Scientist: A tyrosine stands out on this target, an aromatic ring on a strand amid charged side chains. The protein is an (S)-ureidoglycine aminohydrolase cupin domain-containing protein from Micrococcales.

The target sequence is: MNQQHHVAALRPLERDLGERSPKPTAVTDGMLEASDSLWGRAGLDVGYWECTPGRFTATRDGYTEICQILSGRVSIEVEGEAPVTLEAGDTLVMPSGWRGVWTVHETVRKLYVIVDDAPAP

The starting minibinder is: MLTESQKIVEEYLKEAIKEGDKKLVRKILKKLAGKNRKFRYAINDWVNSMFEEVDDEEKKLEILDLIIKRLGKIGDYEEVLEEIKN

Modelled complex:
């Protein structure tokens, strides 16, 4: 087990997530994203992500993501569902098998927790 | 050496995309990402988008170029090339 003391990230909105890069899943031009892992182990990753305005597709295949919006504003569209708009403080859970479209209205930053699916019995 | 291995691996990826071999593309890209956790999860998402949301071969190759630029400094192209041959 890879255990350490606690890990704390203060002032998450001031954290430098590194160089922004073009988002491969973007459907609009000019979207840039960056991310930085805070802590993790096999099957679990905790970190931050940010992305500039635009639209992109997303899937979660083999894992679930729990995230909280720290800043910005996004809308989530899933086929057959009404859109949901999220702002700072809001939580989104994208279970394994999830697919949808994100529309980023204002540059967004989120805390994410990614958990692998449980091994098949 | 690295440049030559990179060219060969990229040609394998381009051919796999042209043939619609999603599993091979995902396998190669995950090898290039190694144990970097942020890319392990992102690659599934990127490859799914490439094969499920994009019909145009040239657009798929543009997406591949974006992915390779992200992974190029992380991946060990020589190691990946040896594994593809075996």
């Amino acid at each position: 087990m890879n255990q350490q003391h606690h890990v704390a990230a203060l002032r998450p909105l001031e954290r430098d997530l590194g160089e922004r890069s073009p988002k491969p899943t973007a459907v609009t031009d000019g979207m840039l994203e960056a991310s930085d892992s805070l802590w993790g182990r096999a099957g679990l990753d905790v970190g931050y992500w940010e992305c500039t305005p635009g639209r992109f597709t997303a899937t979660r295949d083999g894992y679930t993501e729990i995230c909280q919006i720290l800043s910005g504003r996004v809308s989530i569209e899933v086929e057959g569902e009404a859109p949901v708009t999220l702002e700072a403080g809001d939580t989104l859970v994208m279970p394994s098998g999830w697919r949808g479209v994100w529309t980023v209205h204002e540059t967004v930053r989120k805390l994410y927790v990614i958990v692998d699916d449980a091994p098949a019995p | 050496m690295l440049t030559e291995s990179q060219k060969i691996v990229e040609e394998y990826l381009k051919e796999a995309i042209k043939e619609g071999d999603k599993k091979l593309v995902r396998k190669i890209l995950k090898k290039l990402a190694g144990k970097n956790r942020k890319f392990r999860y992102a690659i599934n998402d990127w490859v799914n988008s490439m094969f499920e949301e994009v019909d145009d071969e040239e657009k798929k190759l543009e997406i591949l170029d974006l992915i390779i630029k992200r992974l190029g400094k992380i991946g060990d192209y020589e190691e990946v090339l040896e594994e593809i041959k075996n």

Colleague: That is the target's Tyr63, and the binder meets the site through helices 3 and 4. All structures and outcomes here are computed predictions, not measurements. Each trial is compared with the parent, the best design so far.

Scientist: Take R37M. The binder's Arg37, on helix 3, hydrogen-bonds to the target's Ser37, lies against Gly40 and forms a salt bridge with Asp45.

Colleague: The swap is expected to hurt. Met37 finds no lasting partner, probably because methionine cannot replace those polar bonds.

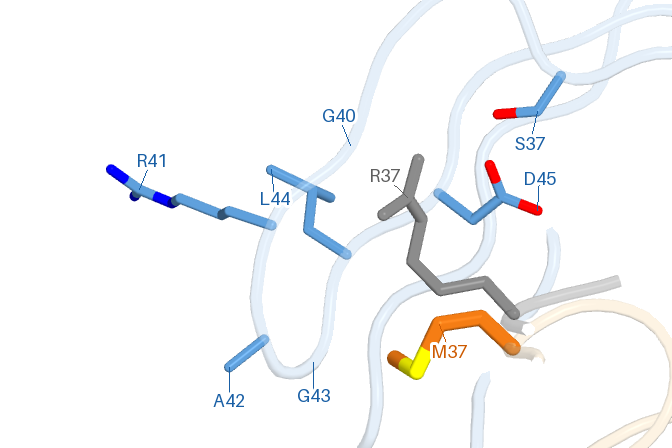
R37M near the target's Ser37, Gly40 and Asp45, with the old side chain gray, the new one orange and target residues blue. Each close-up shows one of several predicted models, with close polar atoms joined by dashes; the text goes by what most predictions agree on, which may be fewer bonds.

Scientist: What about Y41W? The binder's Tyr41, on helix 3, rests against the target's Tyr63, Ile114 and Asp116, with a backbone hydrogen bond to Tyr63 and another bond to Asp116.

Colleague: Predicted binding is about unchanged. Trp41 covers the same residues, still bonds to Asp116 and extends to the target's Gly43, Leu44 and Asp45. The patch seems to accept a larger ring without rewarding it.

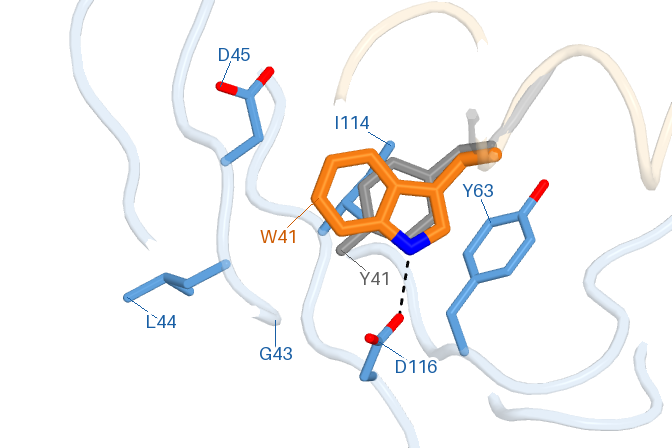
Y41W beside the target's Tyr63, Ile114 and Asp116.

Scientist: And Y41A, which removes that ring from the same patch?

Colleague: That is predicted to impair binding severely. No reliable bound arrangement emerges, so new contacts cannot be read. The ring is likely an anchor that a methyl group cannot replace.

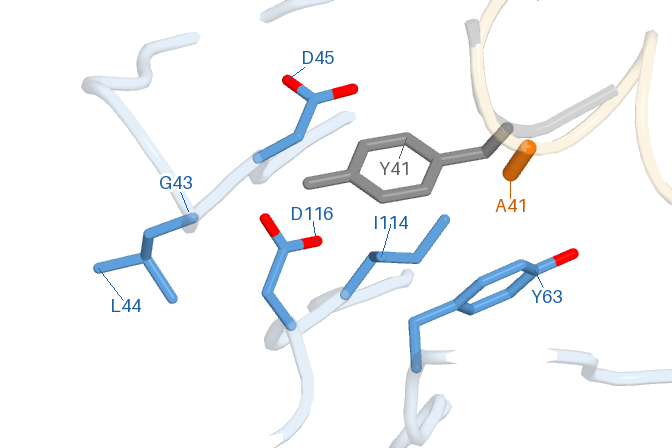
Y41A overlaid on the parent's pose, near the target's Tyr63, Ile114 and Asp116.

Scientist: Next is R37G+D45E+E52D+I63T. Arg37 has the contacts we described. On helix 3, the binder's Asp45 bonds to the target's Thr59 and pairs with Arg60, while Glu52 pairs with the target's Arg99. Ile63, on helix 4, grazes the target's Pro24.

Colleague: Together they are expected to hurt. The binder shifts, and its Tyr41 loses the target's Asp116 and its packing against Tyr63. Glu45 pairs with the target's Lys23 and Arg60 but approaches the like-charged Glu33. Gly37 bonds to the target's Ser37 through the backbone, while Asp52 and Thr63 make little or no contact. No single swap can be blamed.

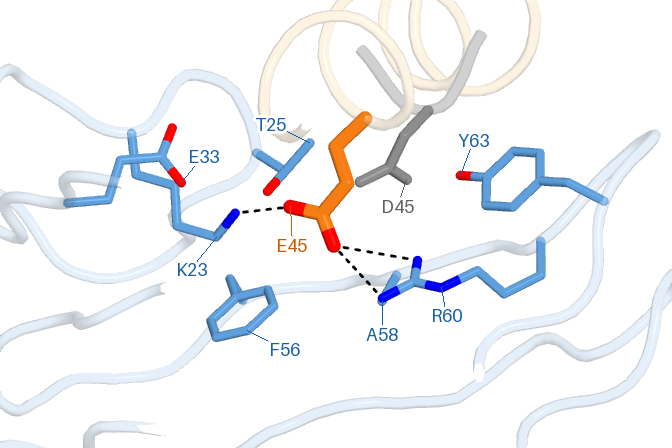
D45E among the target's Lys23, Glu33 and Arg60.

Scientist: What does R70N do? Arg70, on the binder's helix 4, lies against the target's Ser21, bonds to the Pro22 backbone and forms a salt bridge with Glu33.

Colleague: It is expected to hurt badly. Asn70 only brushes the target's loop, and is probably too short to reach either bonding partner.

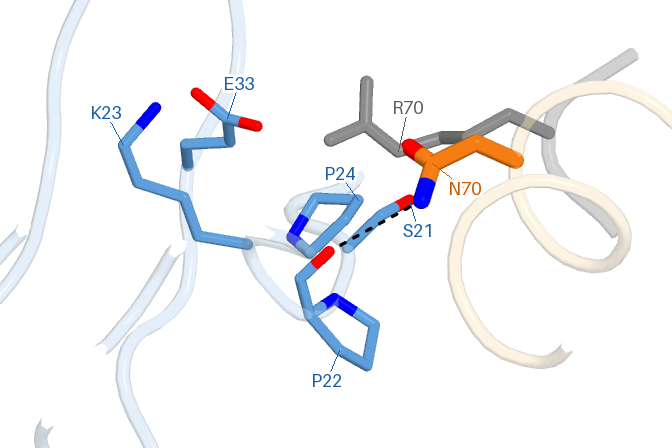
R70N near the target's Ser21, Pro22 and Glu33.

Scientist: How about D45T? The binder's Asp45 bonds to the backbone and side chain of the target's Thr59, besides pairing with Arg60.

Colleague: The swap is predicted to impair binding greatly. Thr45 bonds to the target's Tyr63 instead. A short carboxylate apparently serves both Thr59 and Arg60 in a way a neutral hydroxyl cannot.

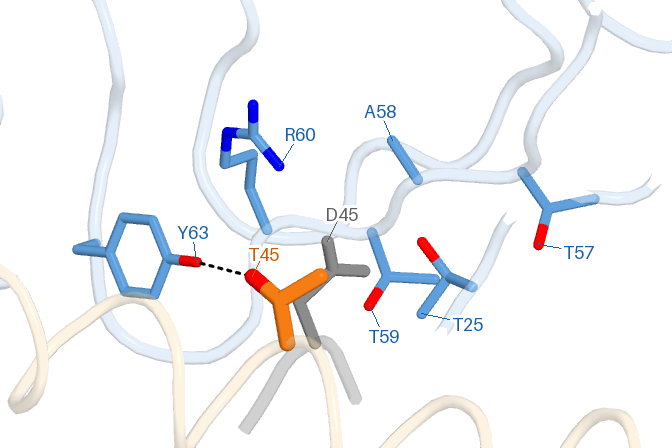
D45T beside the target's Thr59, Arg60 and Tyr63.

Scientist: Consider S49H. The binder's Ser49, on helix 3, touches the target's Thr25 and hydrogen-bonds to Thr57.

Colleague: This is predicted to improve binding greatly, and it becomes the parent. His49 keeps the bond and nestles against both threonines, although the binder's Asn48 loses a bond to the target's Asp61. The imidazole plausibly fills space that serine leaves open while remaining a polar partner.

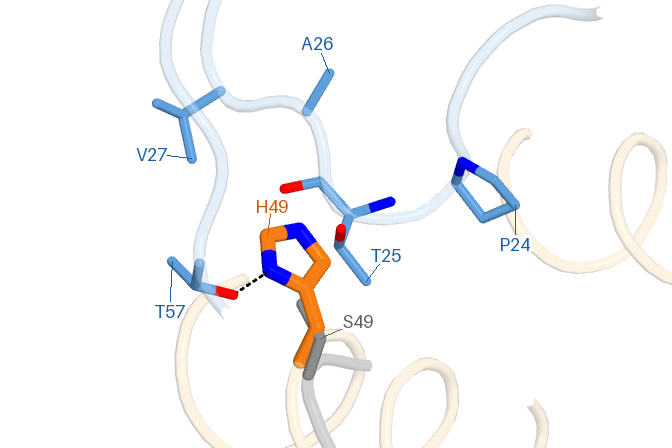
S49H near the target's Thr25 and Thr57.

Scientist: Then K38F+Y41L+E53L+L66F. On helix 3, Lys38 skims the target's Ser35, Tyr41 covers the Tyr63 patch, and Glu53 touches the target's Thr57 and pairs with Arg99. Leu66, on helix 4, meets the target's Pro22.

Colleague: The set is expected to hurt considerably. Phe38 rests on the target's Ser35 and Phe66 on Pro22 and Pro24, but Leu41 keeps only Tyr63, and Leu53 only Thr57. The binder's Arg70 also loses its bond to Pro22. The added hydrophobic contact seemingly cannot offset these losses.

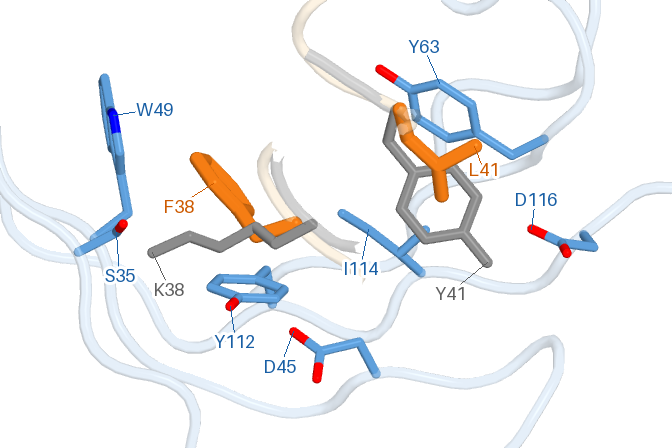
Y41L and K38F near the target's Ser35, Tyr63, Ile114 and Asp116.

Scientist: What of N44Q+E52D+L66S+R70H? The binder's Asn44, on helix 3, bonds to the target's Asp61 backbone. Glu52 pairs with Arg99, Leu66 meets Pro22, and Arg70 spans Ser21, Pro22 and Glu33.

Colleague: They are predicted to impair binding. Much survives: Gln44 bonds to the target's Asp61, Asp52 still pairs with Arg99, Ser66 touches Pro24, and His70 bonds to Pro22 and Glu33. Losing leucine's bulk may matter, but the contacts give no clear cause.

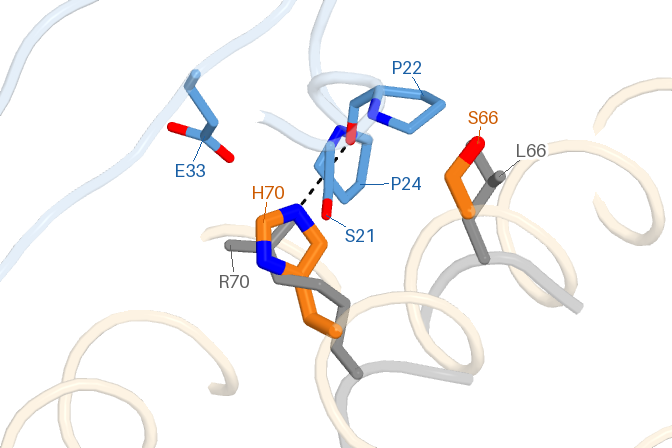
R70H and L66S by the target's Ser21, Pro22, Pro24 and Glu33.

Scientist: Now M1G+R37Q+Y41F+N44T. The binder's Met1 has no stable target contact, and in this parent Arg37 only grazes the target's Arg41, Ala42 and Gly43. Tyr41 covers the Tyr63 patch and bonds to Asp116, while Asn44 bonds to the Asp61 backbone.

Colleague: The combination is expected to help, and all four swaps carry forward into the new parent. Gln37 settles against the target's Arg41 and Ala42 and bonds to the Gly43 backbone. Phe41 gives up the Asp116 bond but spreads over the target's Gly43, Leu44 and Asp45 as well as the old patch. Thr44 leans on Tyr63, and Gly1 stays free. A closer fit is a plausible reason, though the credit cannot be divided.

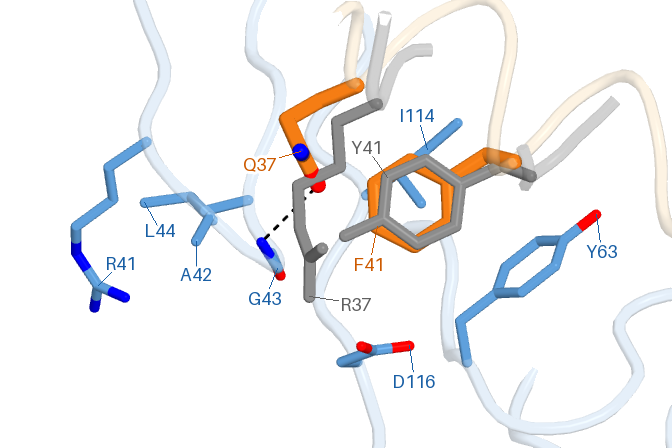
Y41F and R37Q with the target's Arg41, Ala42, Gly43, Tyr63 and Ile114.

Scientist: What happens with F41Y+I63Q+L66Y+I67V? Phe41 covers that wider patch. On the binder's helix 4, Ile63 skims the target's Pro24, Leu66 now meets both Pro22 and Pro24, and Ile67 rests on Pro24.

Colleague: They are predicted to impair binding sharply. Tyr41 regains the bond to the target's Asp116 but covers less surface. Gln63 bonds to the Pro24 backbone, Tyr66 touches only Pro22, and Val67 stays on Pro24. The binder's Gln37 loses its bond to Gly43, and Thr44 leaves Tyr63. The fit may suffer on both helices, so we cannot single out the tyrosine.

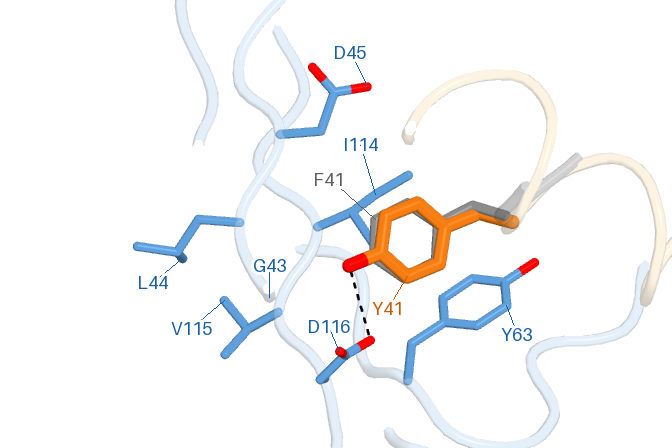
F41Y beside the target's Tyr63, Ile114 and Asp116.

Scientist: And L66A alone, where the binder's leucine lies across the target's Pro22 and Pro24?

Colleague: It is expected to hurt. Ala66 holds neither proline. Their rings offer a nonpolar surface that alanine is probably too small to cover.

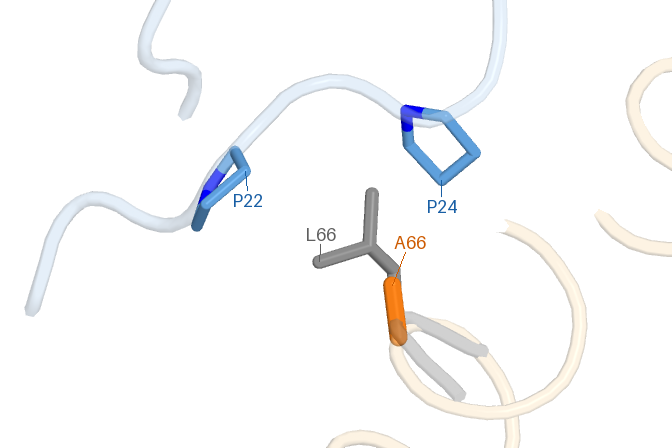
L66A opposite the target's Pro22 and Pro24.

Scientist: How does K38Y fare? In this parent, the binder's Lys38 hydrogen-bonds to both the backbone and side chain of the target's Ser35.

Colleague: It is expected to make little difference, so Lys38 stays. Tyr38 rests against the target's Ser35 and Tyr112, perhaps trading hydrogen bonds for packing of similar worth.

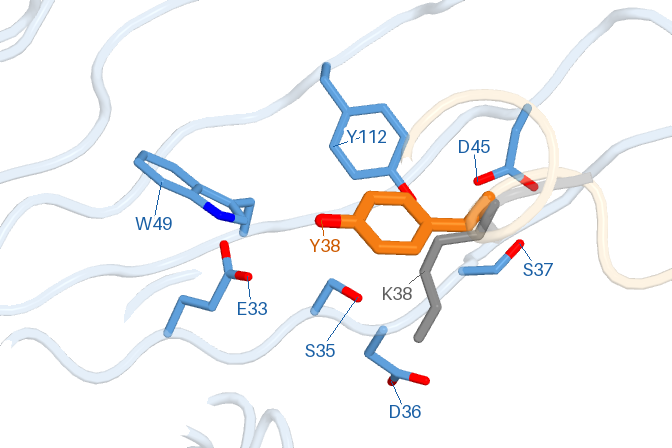
K38Y near the target's Ser35 and Tyr112.

Scientist: Take K38R+T44D+E52D+L66S. The binder's Lys38 bonds to the target's Ser35, Thr44 leans on Tyr63, Glu52 pairs with Arg99, and Leu66 covers the prolines.

Colleague: This group is predicted to impair binding. Arg38 keeps the bond to the target's Ser35 backbone and Asp52 keeps the salt bridge, but Asp44 and Ser66 make only glancing contact. The binder's Arg70 loses its Pro22 bond too. Thinner cover on the prolines would fit with L66A, though the other swaps may contribute.

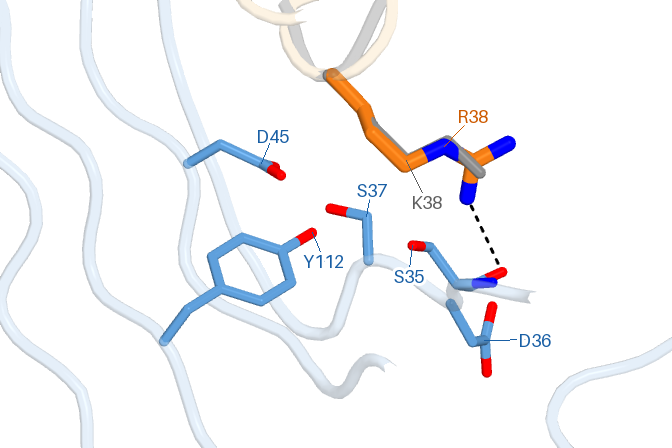
K38R near the target's Ser35, Asp36 and Tyr112.

Scientist: What about Q37L+F41M+I67S+R70L? The binder's Gln37 bonds to the target's Gly43, Phe41 covers the Tyr63 patch, Ile67 rests on Pro24, and Arg70 bonds to Pro22 and Glu33.

Colleague: These are expected to hurt a great deal. Leu37 touches the target's Gly43 and Leu44 without bonding, and Met41 retains only Tyr63. Ser67 loses contact, and Leu70 merely brushes the loop. Losing packing and polar bonds on both helices likely adds up.

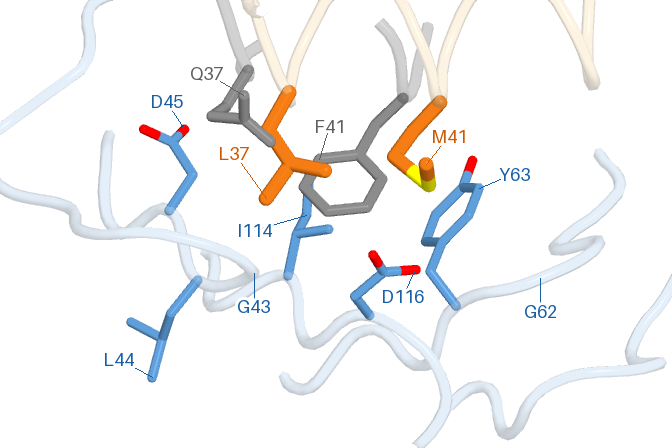
F41M and Q37L near the target's Gly43, Leu44, Tyr63 and Ile114.

Scientist: Next, K18E+F41A+D45Q+D55L. The binder's Lys18, on helix 1, and Asp55, in a loop, have no steady partners on the target. Phe41 covers its patch, and the binder's Asp45 holds the target's Thr59 and Arg60.

Colleague: The set is predicted to impair binding heavily. Ala41 keeps only the target's Tyr63 and Ile114, while Gln45 bonds to Arg60 but loses Thr59 and the salt bridge. Glu18 and Leu55 stay out of contact. The result agrees with the earlier single swaps at 41 and 45, without separating their shares.

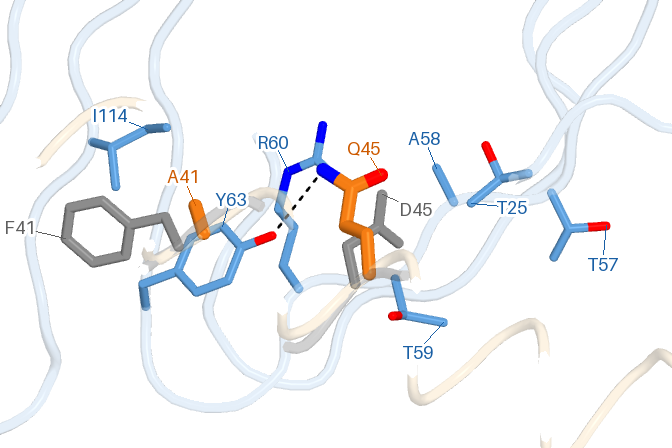
F41A and D45Q with the target's Thr59, Arg60, Tyr63 and Ile114.

Scientist: And R70Q? The binder's Arg70 still touches the target's Ser21, bonds to the Pro22 backbone and pairs with Glu33.

Colleague: Predicted binding stays about level, and the parent keeps arginine. Gln70 preserves the contacts with the target's Ser21 and Pro22 and hydrogen-bonds to Glu33. Set beside the shorter asparagine, this suggests that reach and hydrogen bonding matter more than charge.

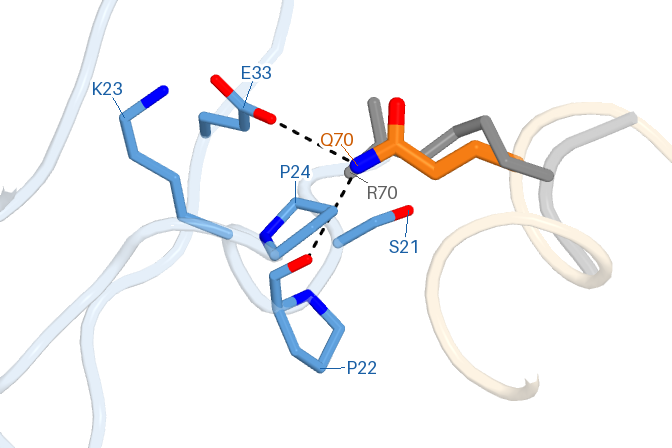
R70Q beside the target's Ser21, Pro22 and Glu33.

Scientist: What does I67A do, where the binder's isoleucine rests on the target's Pro24?

Colleague: The swap is expected to hurt. Ala67 has no lasting contact, which suggests that this proline needs nonpolar bulk from position 67 as well as 66.

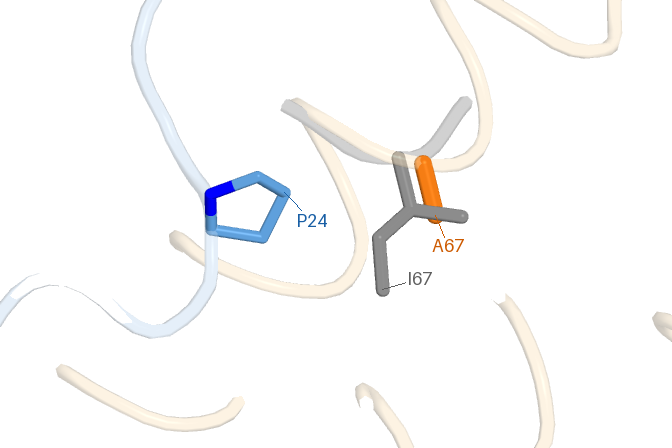
I67A facing the target's Pro24.

Scientist: Consider K38R+T44D+W46F+E53K, all on helix 3. Lys38 bonds to the target's Ser35, Thr44 leans on Tyr63, Trp46 lies against Pro24, and Glu53 touches Thr57 and pairs with Arg99.

Colleague: Together they are predicted to impair binding strongly. Arg38 holds the target's Ser35 and Phe46 meets Pro24 and Thr25, but Asp44 makes scant contact. Lys53 loses the salt bridge, and the binder's Glu52 ends up near the target's like-charged Asp61. Reversing a charge opposite Arg99 is a plausible cause, though it is not isolated.

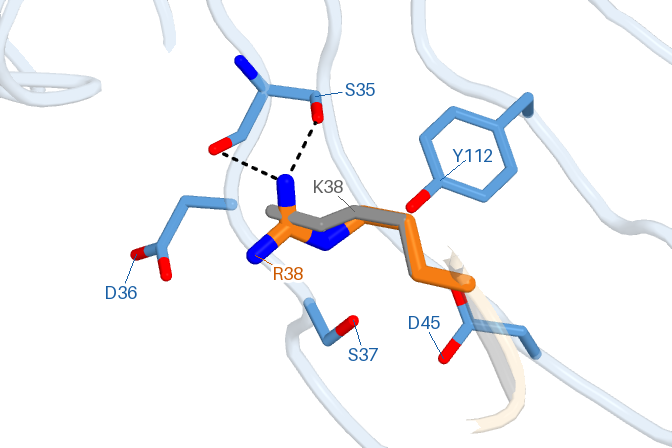
K38R by the target's Ser35, Ser37 and Tyr112.

Scientist: Which design comes out best overall?

Colleague: The one carrying S49H and M1G+R37Q+Y41F+N44T. It is predicted to improve binding greatly over the start, with a confidently modelled interface.

Its sequence is: GLTESQKIVEEYLKEAIKEGDKKLVRKILKKLAGKNQKFRFAITDWVNHMFEEVDDEEKKLEILDLIIKRLGKIGDYEEVLEEIKN

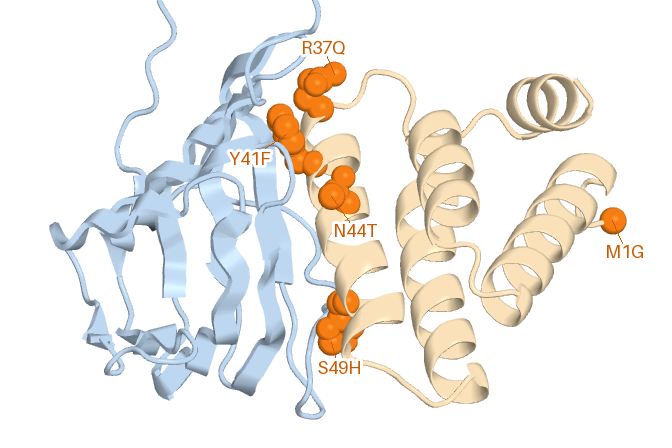
The final complex, with the target pale blue, the binder pale orange and side chains that differ from the start as orange spheres.

Scientist: So what does this target want from a binder?

Colleague: On helix 3, the predictions favor an aromatic ring at binder position 41, over the target's Tyr63 and Ile114, and aspartate at 45, facing Thr59 and Arg60. They favor histidine at 49, against the target's Thr25 and Thr57, the only gain traced to a single swap. Gln37 and Thr44 belong to the best design, and acidic residues at 52 and 53 suit the target's Arg99, but that evidence comes from combinations. Position 38 accepts lysine or tyrosine.

On helix 4, they favor bulky nonpolar residues at 66 and 67 for the target's Pro22 and Pro24, and arginine or glutamine at 70 to reach the Pro22 backbone and Glu33. They argue against shrinking 41, 66 or 67 to alanine, giving up the aspartate at 45, or putting a side chain at 70 that cannot reach and bond to its partners.